Interviewer: The binder covers a largely helical surface on a Coat F domain-containing protein from Sulfobacillus. It is an antibody Fv, numbered sequentially along each chain.

Target: MGGPDEFERLVWRYQLALDRFNQADSDHFDQVNQELSQTLDALNQYIIQCKRQLGFPVHSTTHPQVARVS

Starting design: VH: EVQLLESGGGLVQPGGSLRLSCAASGFISIGYAMSWVRQAPGKGLEWVSSIIIGVDSIYYADSVKGRFTISRDNSKNTLYLQMNSLRAEDTAVYYCARTSFFGLVDGDDDPVWGQGTTVTVSS VL: QAVLTQPASLSASPGASASLTCTLRSGINVRGYVIYWYQQKPGSPPQYLLRYKSDSNKQQGSGVPSRFSGSKDASANAGILLISGLQSEDEADYYCMIWYELGQVFGGGTKLTVL

A model of the two together, with the target as the first chain:
């Protein structure tokens, strides 16, 4: 585990990506959606890693997805 | 299945303090949020505070920042809400809930709610 | 402006469908959010129904009948809870919720009456 500072940094990056996603026009949608997916994946992988290090079950997905349908 | 039981509610004067407790019947895995959510009489649900289990990041609603403190006792599997400087608008049923945090982790167990504990702030 | 807006009430007949909306404030794009739905009956705590982000990222609560489903209407910037085949026990208050700005935000709730 990277501790509370790493978790907060990943959450902050996700929130910034989400702010950009909320403000994107149609010309930039694919780019900001990809950035949002990457930050969400990083956060999910951090949690999965923490669960494995502490011996908790990992429920599921081998690749978390932020599926966007426009 | 985890069960949650709140206690510590009561009648208190404005400016007073109360500490609410939420006892969990089972272990709460990392990756969940434990939250307090309140409901004023005849009103809707209002989120109050969350703590993210394992990493222990803490978040508060603006309406309670500086007055309320969420904490937990790892050894007793118990969540607390210390409420100071209470106001009439804090009158509500206070629910404890375990949820997956942010909706970012796939496959986590369903949210679980306690039965609630009533806080009344009046002169 | 409220972050989430729900109509205060909705009525529908037994056997019909009800479509409950949860509209996000301008400047917040529904496409980026997981919409959580809760049911609350008088005198009881809320109970989890389902969450929906997309057809590939959704989850039905344990024991929740398949006649409850989630979707989104992007043109209305709204999450949707559809209840088909309405039964009398579906009469309840329904709340939507999102994680927003490091916290939870609930809609004001919709009282569904089955007549």
């Amino acid at each position: 585990m990277g501790g509370p500072d790493e978790f907060e940094r990943l959450v902050w990056r996700y929130q910034l990506a989400l702010d950009r996603f909320n403000q994107a026009d149609s010309d930039h949608f694919d780019q900001v959606n990809q950035e949002l997916s990457q930050t969400l994946d990083a956060l999910n992988q951090y949690i999965i890693q923490c669960k494995r290090q502490l011996g908790f079950p990992v429920h599921s997905t081998t690749h978390p997805q932020v599926a966007r349908v426009s | 299945e985890v069960q949650l039981l709140e206690s510590g509610g009561g009648l208190v004067q404005p400016g007073g303090s109360l500490r609410l407790s939420c006892a969990a019947s089972g272990f709460i895995s990392i990756g969940y949020a434990m939250s307090w959510v309140r409901q004023a009489p005849g009103k809707g649900l209002e989120w109050v505070s969350s703590i993210i289990i394992g990493v222990d990041s803490i978040y508060y609603a603006d309406s309670v920042k500086g007055r309320f403190t969420i904490s937990r006792d790892n050894s007793k599997n118990t969540l607390y809400l210390q409420m100071n400087s209470l106001r009439a608008e804090d009158t509500a049923v206070y629910y404890c809930a375990r949820t997956s945090f942010f909706g970012l982790v796939d496959g986590d167990d369903d949210p679980v709610w306690g039965q609630g504990t009533t806080v009344t702030v009046s002169s | 402006q409220a972050v989430l807006t729900q109509p205060a009430s909705l009525s529908a007949s037994p056997g019909a469908s009800a479509s409950l909306t949860c509209t996000l404030r301008s400047g917040i794009n529904v496409r980026g959010y997981v919409i959580y739905w809760y049911q609350q009956k008088p005198g009881s705590p809320p109970q989890y129904l389902l969450r929906y982000k997309s057809d590939s990222n959704k989850q039905q609560g344990s024991g929740v009948p398949s006649r409850f489903s989630g979707s989104k209407d992007a043109s209305a910037n709204a999450g949707i809870l559809l209840i088909s085949g309405l039964q009398s026990e579906d009469e309840a208050d329904y709340y939507c919720m999102i994680w927003y700005e490091l916290g939870q935000v609930f809609g004001g709730g919709t009282k569904l009456t089955v007549l």

What is that surface like?

Designer: It mixes aromatic and aliphatic side chains with polar and charged ones. All structures and binding outcomes here are computed, not measured. Each trial is compared with the template, the best design so far.

Interviewer: Is the variant with heavy-chain F to Y at position 27 and F to D at position 101 predicted to bind better?

Designer: No, predicted worse. In the template, these phenylalanines rest against target F56 and F7, respectively. The variant has no reliable pose, though a charge beside F7 could be costly.

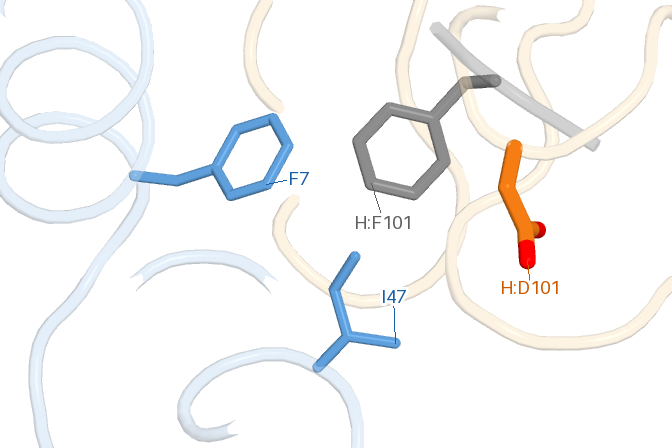
Heavy-chain F to D at position 101, with the old side chain gray, the new orange, and target F7 and I47 blue. In every panel, a dashed line is a polar contact in that particular model; the description keeps to bonds found in a majority of the models.

Interviewer: Would heavy-chain L to I at position 104 with light-chain G to D at position 32 mature affinity?

Designer: No, predicted affinity erodes. The leucine meets target L43, while the glycine grazes target Y14, L18 and F21. Aspartate may suit those nonpolar neighbours poorly, but the variant's placement is uncertain.

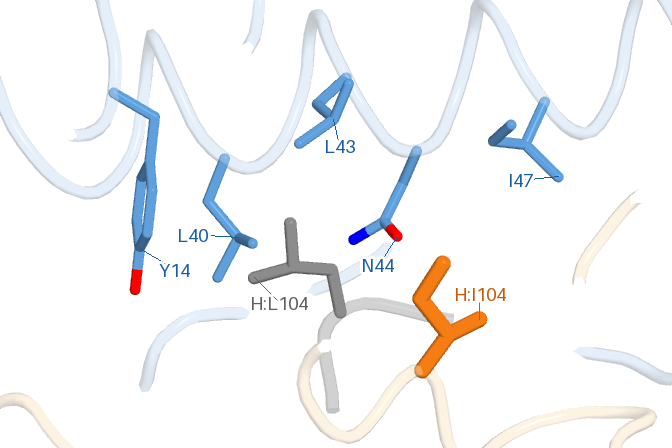
Heavy-chain L to I at position 104, overlaid on the template's pose, with target L40, L43 and N44.

Interviewer: Does heavy-chain G to D at position 107 with light-chain S to T at position 54 qualify as an improvement?

Designer: It qualifies; predicted binding goes up, and both enter the template. Neither original residue holds a steady contact, and afterwards only the aspartate brushes target H59. The contacts leave the gain unexplained.

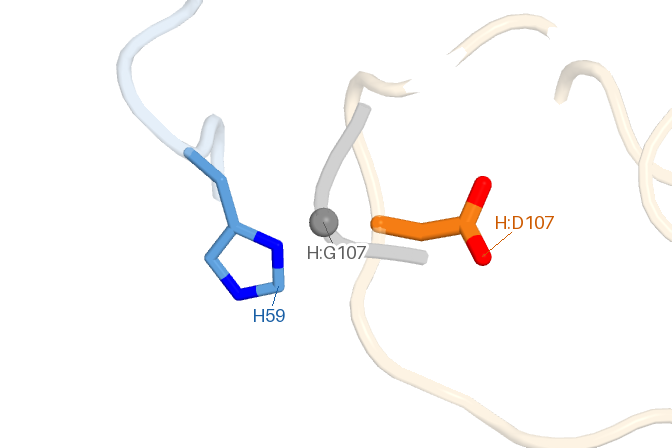
Heavy-chain G to D at position 107, with target H59.

Interviewer: Does binding rise after heavy-chain S to T at position 29 and L to I at position 104?

Designer: No, it is predicted to fall. The serine skims target K51 and F56, and the leucine lies against target L40 and N44. Both trials containing this isoleucine lack a dependable pose, so branching near the backbone may fit badly, though neither isolates it.

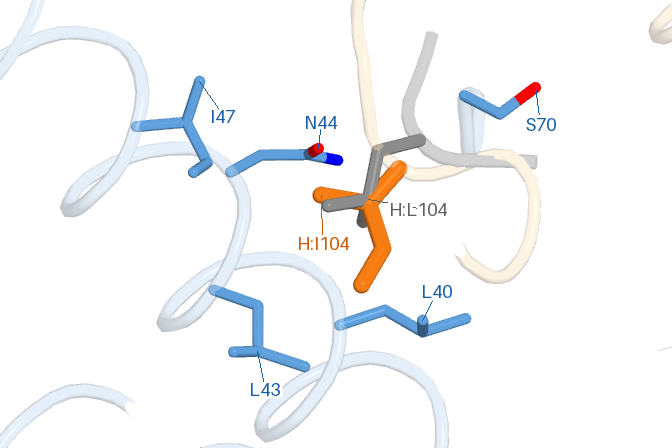
Heavy-chain L to I at position 104, with target L40, L43, N44 and I47.

Interviewer: What's the verdict on heavy-chain D to H at position 106 with light-chain Y to Q at position 33?

Designer: Neutral. Predicted binding is about unchanged, so the template stays. Histidine trades contact with target I48, a K51 salt bridge and an H59 backbone hydrogen bond for packing against I47. Glutamine gives up tyrosine's packing against target L18 and hydrogen bond to N22. New contacts may compensate: heavy-chain S29 with target K51, and light-chain L102 with target W12.

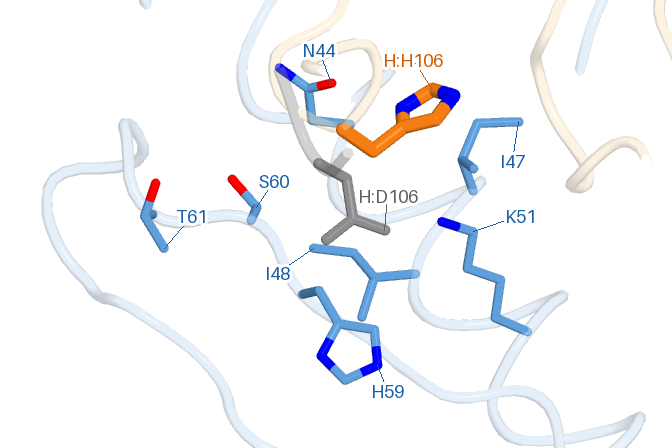
Heavy-chain D to H at position 106, with target I47, I48, K51 and H59.

Interviewer: Do heavy-chain S to Y at position 57 and F to Y at position 101 represent an improvement?

Designer: No, a predicted regression. Both original residues touch target F7; serine also hydrogen-bonds to target E8, and phenylalanine reaches V11. Added bulk or polarity may interfere, but no trustworthy pose emerges.

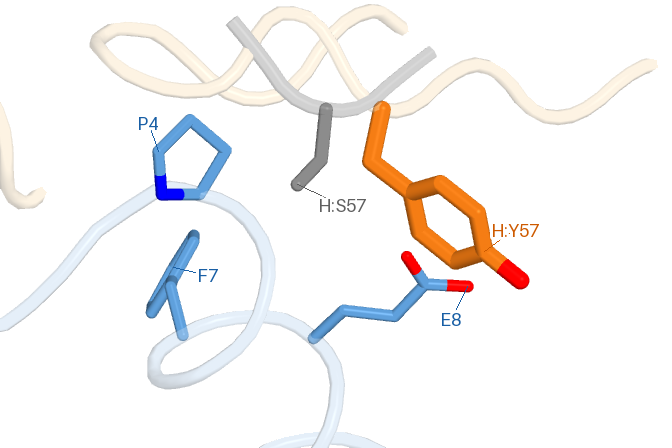
Heavy-chain S to Y at position 57, with target P4, F7 and E8.

Interviewer: Do light-chain R to Y at position 31 and E to D at position 101 make a better binder?

Designer: Yes, predicted better, and both carry forward. Arginine contacts target F21 and F29, whereas tyrosine keeps only F21. Either acid just grazes target Q15, and heavy-chain L104 loses its packing against target N44. Aromatic pairing with F21 may help, but the replacements cannot be separated.

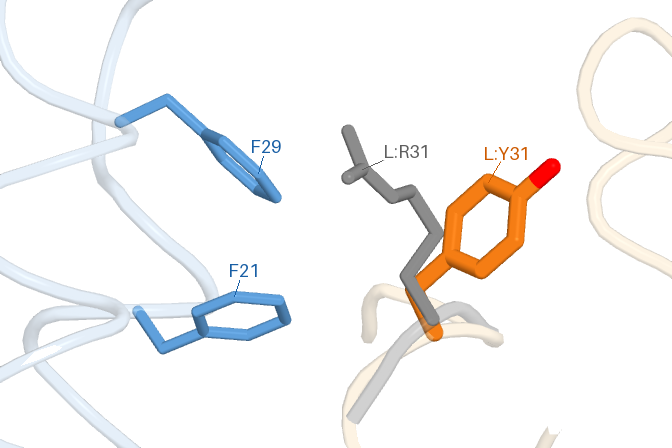
Light-chain R to Y at position 31, with target F21 and F29.

Interviewer: Would heavy-chain D to E at position 56 with light-chain Y to F at position 33 be affinity-maturing?

Designer: No, predicted affinity erodes sharply, with no reliable pose. The original aspartate only brushes target P4. Phenylalanine cannot make tyrosine's hydrogen bond to target N22, but the glutamine variant tolerates losing it, so the cause is unclear.

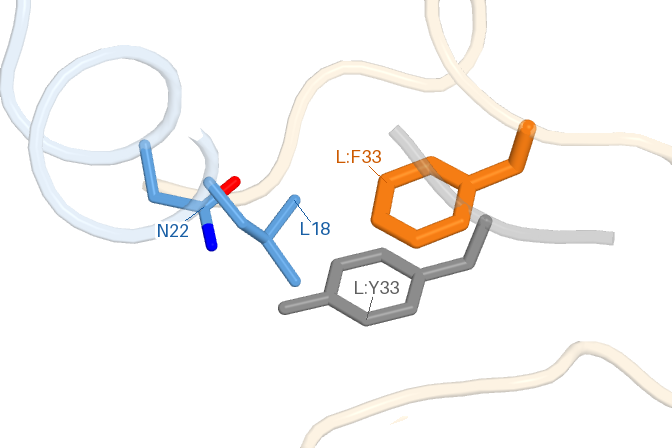
Light-chain Y to F at position 33, with target L18 and N22.

Interviewer: I can only budget for improvements. Does heavy-chain F to L at position 102 qualify?

Designer: It does; predicted binding goes up, and leucine joins the template. Both side chains sit against target Y14. Target V11 now meets light-chain L102 instead of heavy-chain F101, while some contact with target E8 and H59 is lost. This lone replacement earns the credit, perhaps because a smaller side chain fits more comfortably.

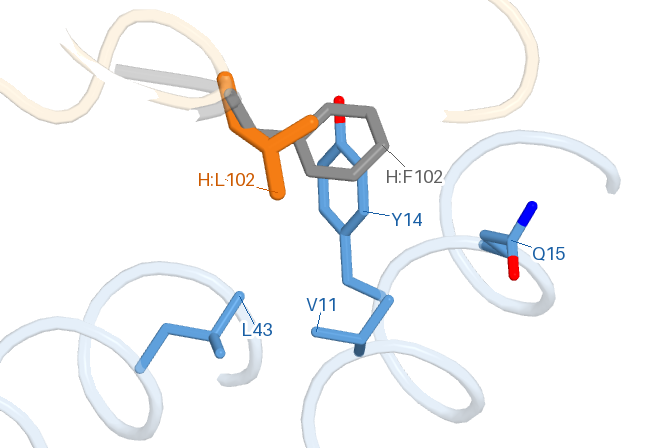
Heavy-chain F to L at position 102, with target V11, Y14, Q15 and L43.

Interviewer: Does binding rise with heavy-chain I to Y at position 30 and light-chain L to E at position 102?

Designer: No, predicted binding falls steeply. Tyrosine keeps isoleucine's contacts with target C50, K51, L54 and F56 and adds I47. Glutamate loses leucine's packing against target V11 and Q15. Charge at that partly nonpolar spot may hurt, though tyrosine could also contribute.

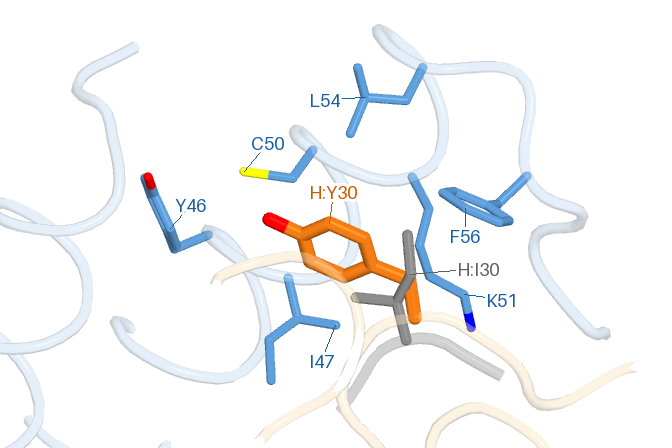
Heavy-chain I to Y at position 30, with target I47, C50, K51, L54 and F56.

Interviewer: What's the verdict on light-chain G to A at position 27 and Y to Q at position 33?

Designer: Neutral in the predictions, so neither is kept. Alanine, like glycine, skims target N22. Glutamine again loosens contact with target L18 and drops the N22 hydrogen bond, suggesting that bond is dispensable.

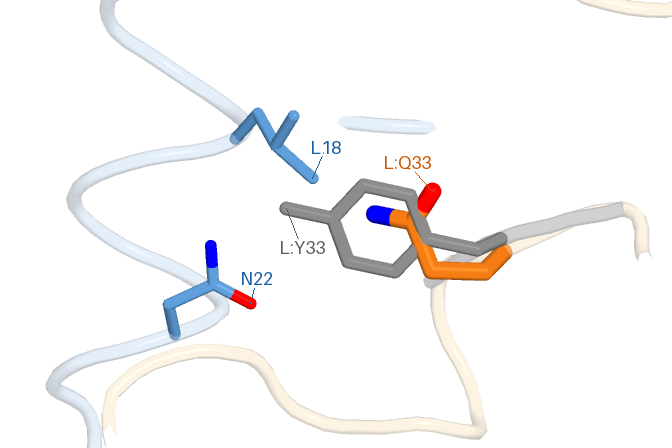
Light-chain Y to Q at position 33, with target L18 and N22.

Interviewer: Are heavy-chain V to F at position 55 and D to L at position 107 an improvement?

Designer: Yes, a predicted improvement, and this becomes the template. Phenylalanine extends valine's reach from target F7 and Y46 to I47 and C50. Leucine exchanges aspartate's salt bridge with target K51 for packing against I47. The pose shifts, and heavy-chain D106 also loses its K51 bridge while gaining a backbone hydrogen bond to target N44. Broader hydrophobic coverage plausibly outweighs the lost charge pairs.

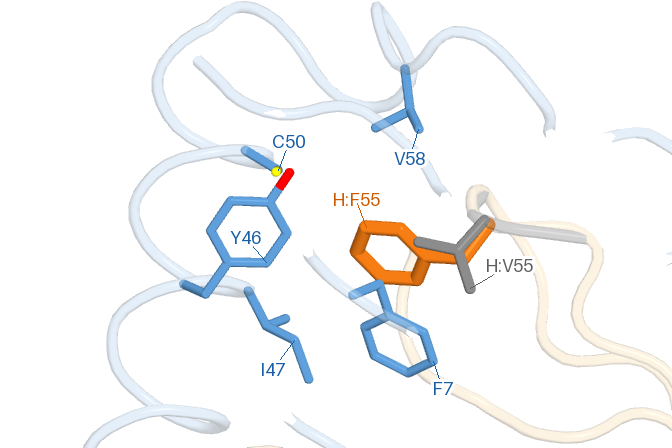
Heavy-chain V to F at position 55, old binder overlaid on the new pose, with target F7, Y46, I47 and C50.

Interviewer: Does heavy-chain F to A at position 55 give the better binder?

Designer: No, predicted worse. Alanine retains only target F7, the pose shifts, and contacts with target L40 and N44 are lost elsewhere. This single replacement suggests the ring helps seat the binder.

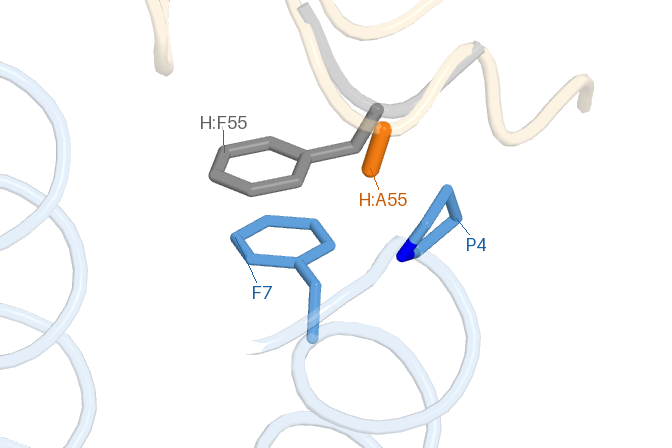
Heavy-chain F to A at position 55, overlaid in the new pose, with target P4 and F7.

Interviewer: Would heavy-chain F to Y at position 55 and V to I at position 105 mature affinity?

Designer: No, predicted affinity stays flat, and the template stands. Despite a shifted pose, tyrosine keeps phenylalanine's partners, suggesting either ring serves. Valine grazes target N44, whereas isoleucine meets target R68.

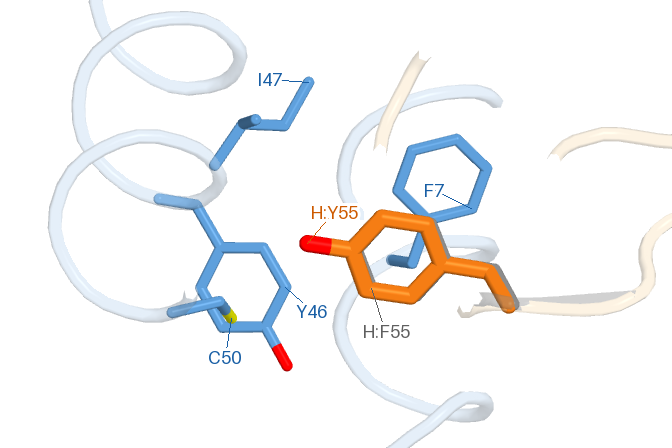
Heavy-chain F to Y at position 55, overlaid in the new pose, with target F7, Y46, I47 and C50.

Interviewer: Does heavy-chain S to F at position 29 with light-chain D to R at position 101 earn a place?

Designer: It doesn't; predicted binding goes far down. Phenylalanine forfeits serine's hydrogen bond to target K51 and finds no steady partner. Where aspartate brushes target Q15, arginine forms a salt bridge with target D19. The pose shifts and heavy-chain D106 loses its hydrogen bond to target N44, so the losses may outweigh that bridge.

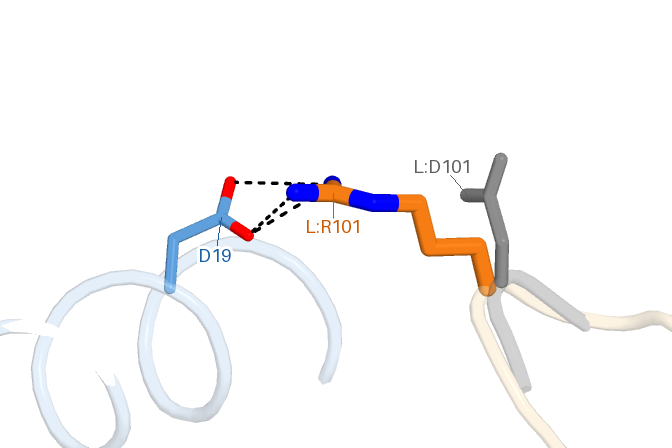
Light-chain D to R at position 101, overlaid in the new pose, with target D19.

Interviewer: Does binding rise after heavy-chain D to H at position 56 and light-chain G to Y at position 32?

Designer: No, computed binding falls a long way. The original residues make little contact, while histidine reaches target P4 and tyrosine meets target F21, L36 and L40. However, the binder shifts, and heavy-chain D106 and L107 lose their hold on target N44 and I47. The added bulk may displace that loop.

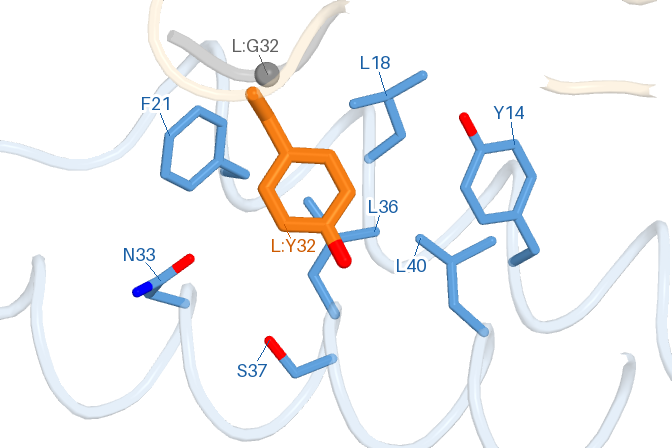
Light-chain G to Y at position 32, overlaid in the new pose, with target F21, L36 and L40.

Interviewer: Is heavy-chain I to Q at position 28 with light-chain D to T at position 101 an improvement?

Designer: No; predicted binding is neither better nor worse, so neither is kept. Glutamine brushes target F56 where isoleucine has no steady contact, and threonine skims target Q15 as aspartate does. Contacts gained elsewhere with target F29, P57 and H63 bring no evident benefit.

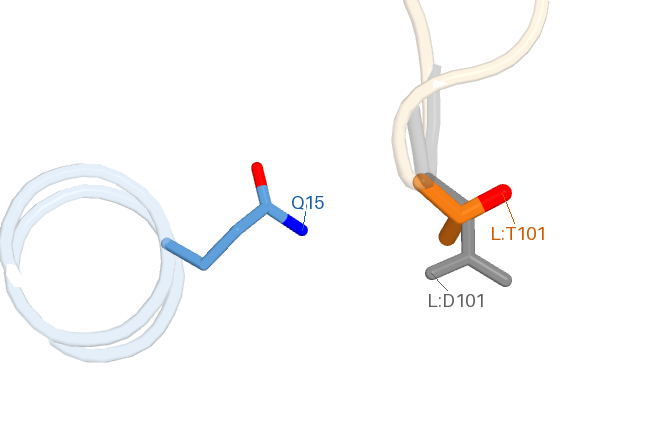
Light-chain D to T at position 101, overlaid in the new pose, with target Q15.

Interviewer: Which design comes out best overall?

Designer: The current template, predicted to bind far better than the start, with a confidently modelled interface. It carries heavy-chain F55, L102 and L107, and light-chain Y31, T54 and D101.

Final design: VH: EVQLLESGGGLVQPGGSLRLSCAASGFISIGYAMSWVRQAPGKGLEWVSSIIIGFDSIYYADSVKGRFTISRDNSKNTLYLQMNSLRAEDTAVYYCARTSFLGLVDLDDDPVWGQGTTVTVSS VL: QAVLTQPASLSASPGASASLTCTLRSGINVYGYVIYWYQQKPGSPPQYLLRYKTDSNKQQGSGVPSRFSGSKDASANAGILLISGLQSEDEADYYCMIWYDLGQVFGGGTKLTVL

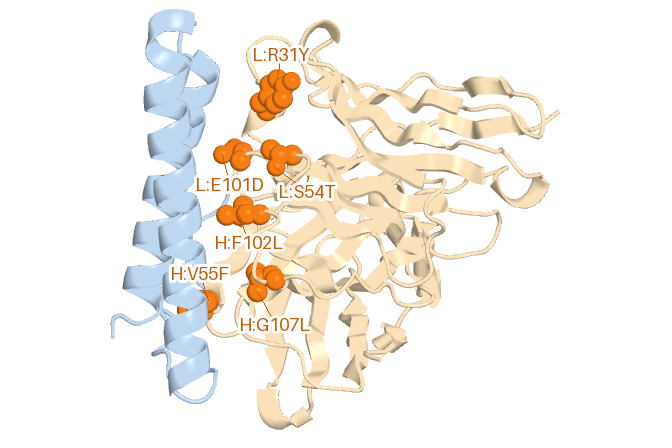
The final complex, with the target pale blue, the binder pale orange, and side chains differing from the start as orange spheres.

Interviewer: What does this target want from a binder?

Designer: The predictions favor well-fitted hydrophobic coverage. That means an aromatic at heavy-chain 55 against target F7, Y46, I47 and C50, with heavy-chain I52 and F101 also covering F7. Heavy-chain leucines at 102, 104 and 107 meet target Y14, L43 and I47, and heavy-chain I30 meets target F56. Light-chain Y31 lies against target F21, and light-chain L102 against target V11. Hydrogen bonds from heavy-chain S29 to target K51, heavy-chain D106 to target N44 and light-chain N29 to target N22 accompany that packing.

On the less certain evidence of paired replacements, the predictions disfavor acids at heavy-chain 101 and light-chain 102, isoleucine at heavy-chain 104, and larger residues at heavy-chain 29, 56 and 57 or light-chain 32. Extra contacts appear not to pay when they unseat the existing interface.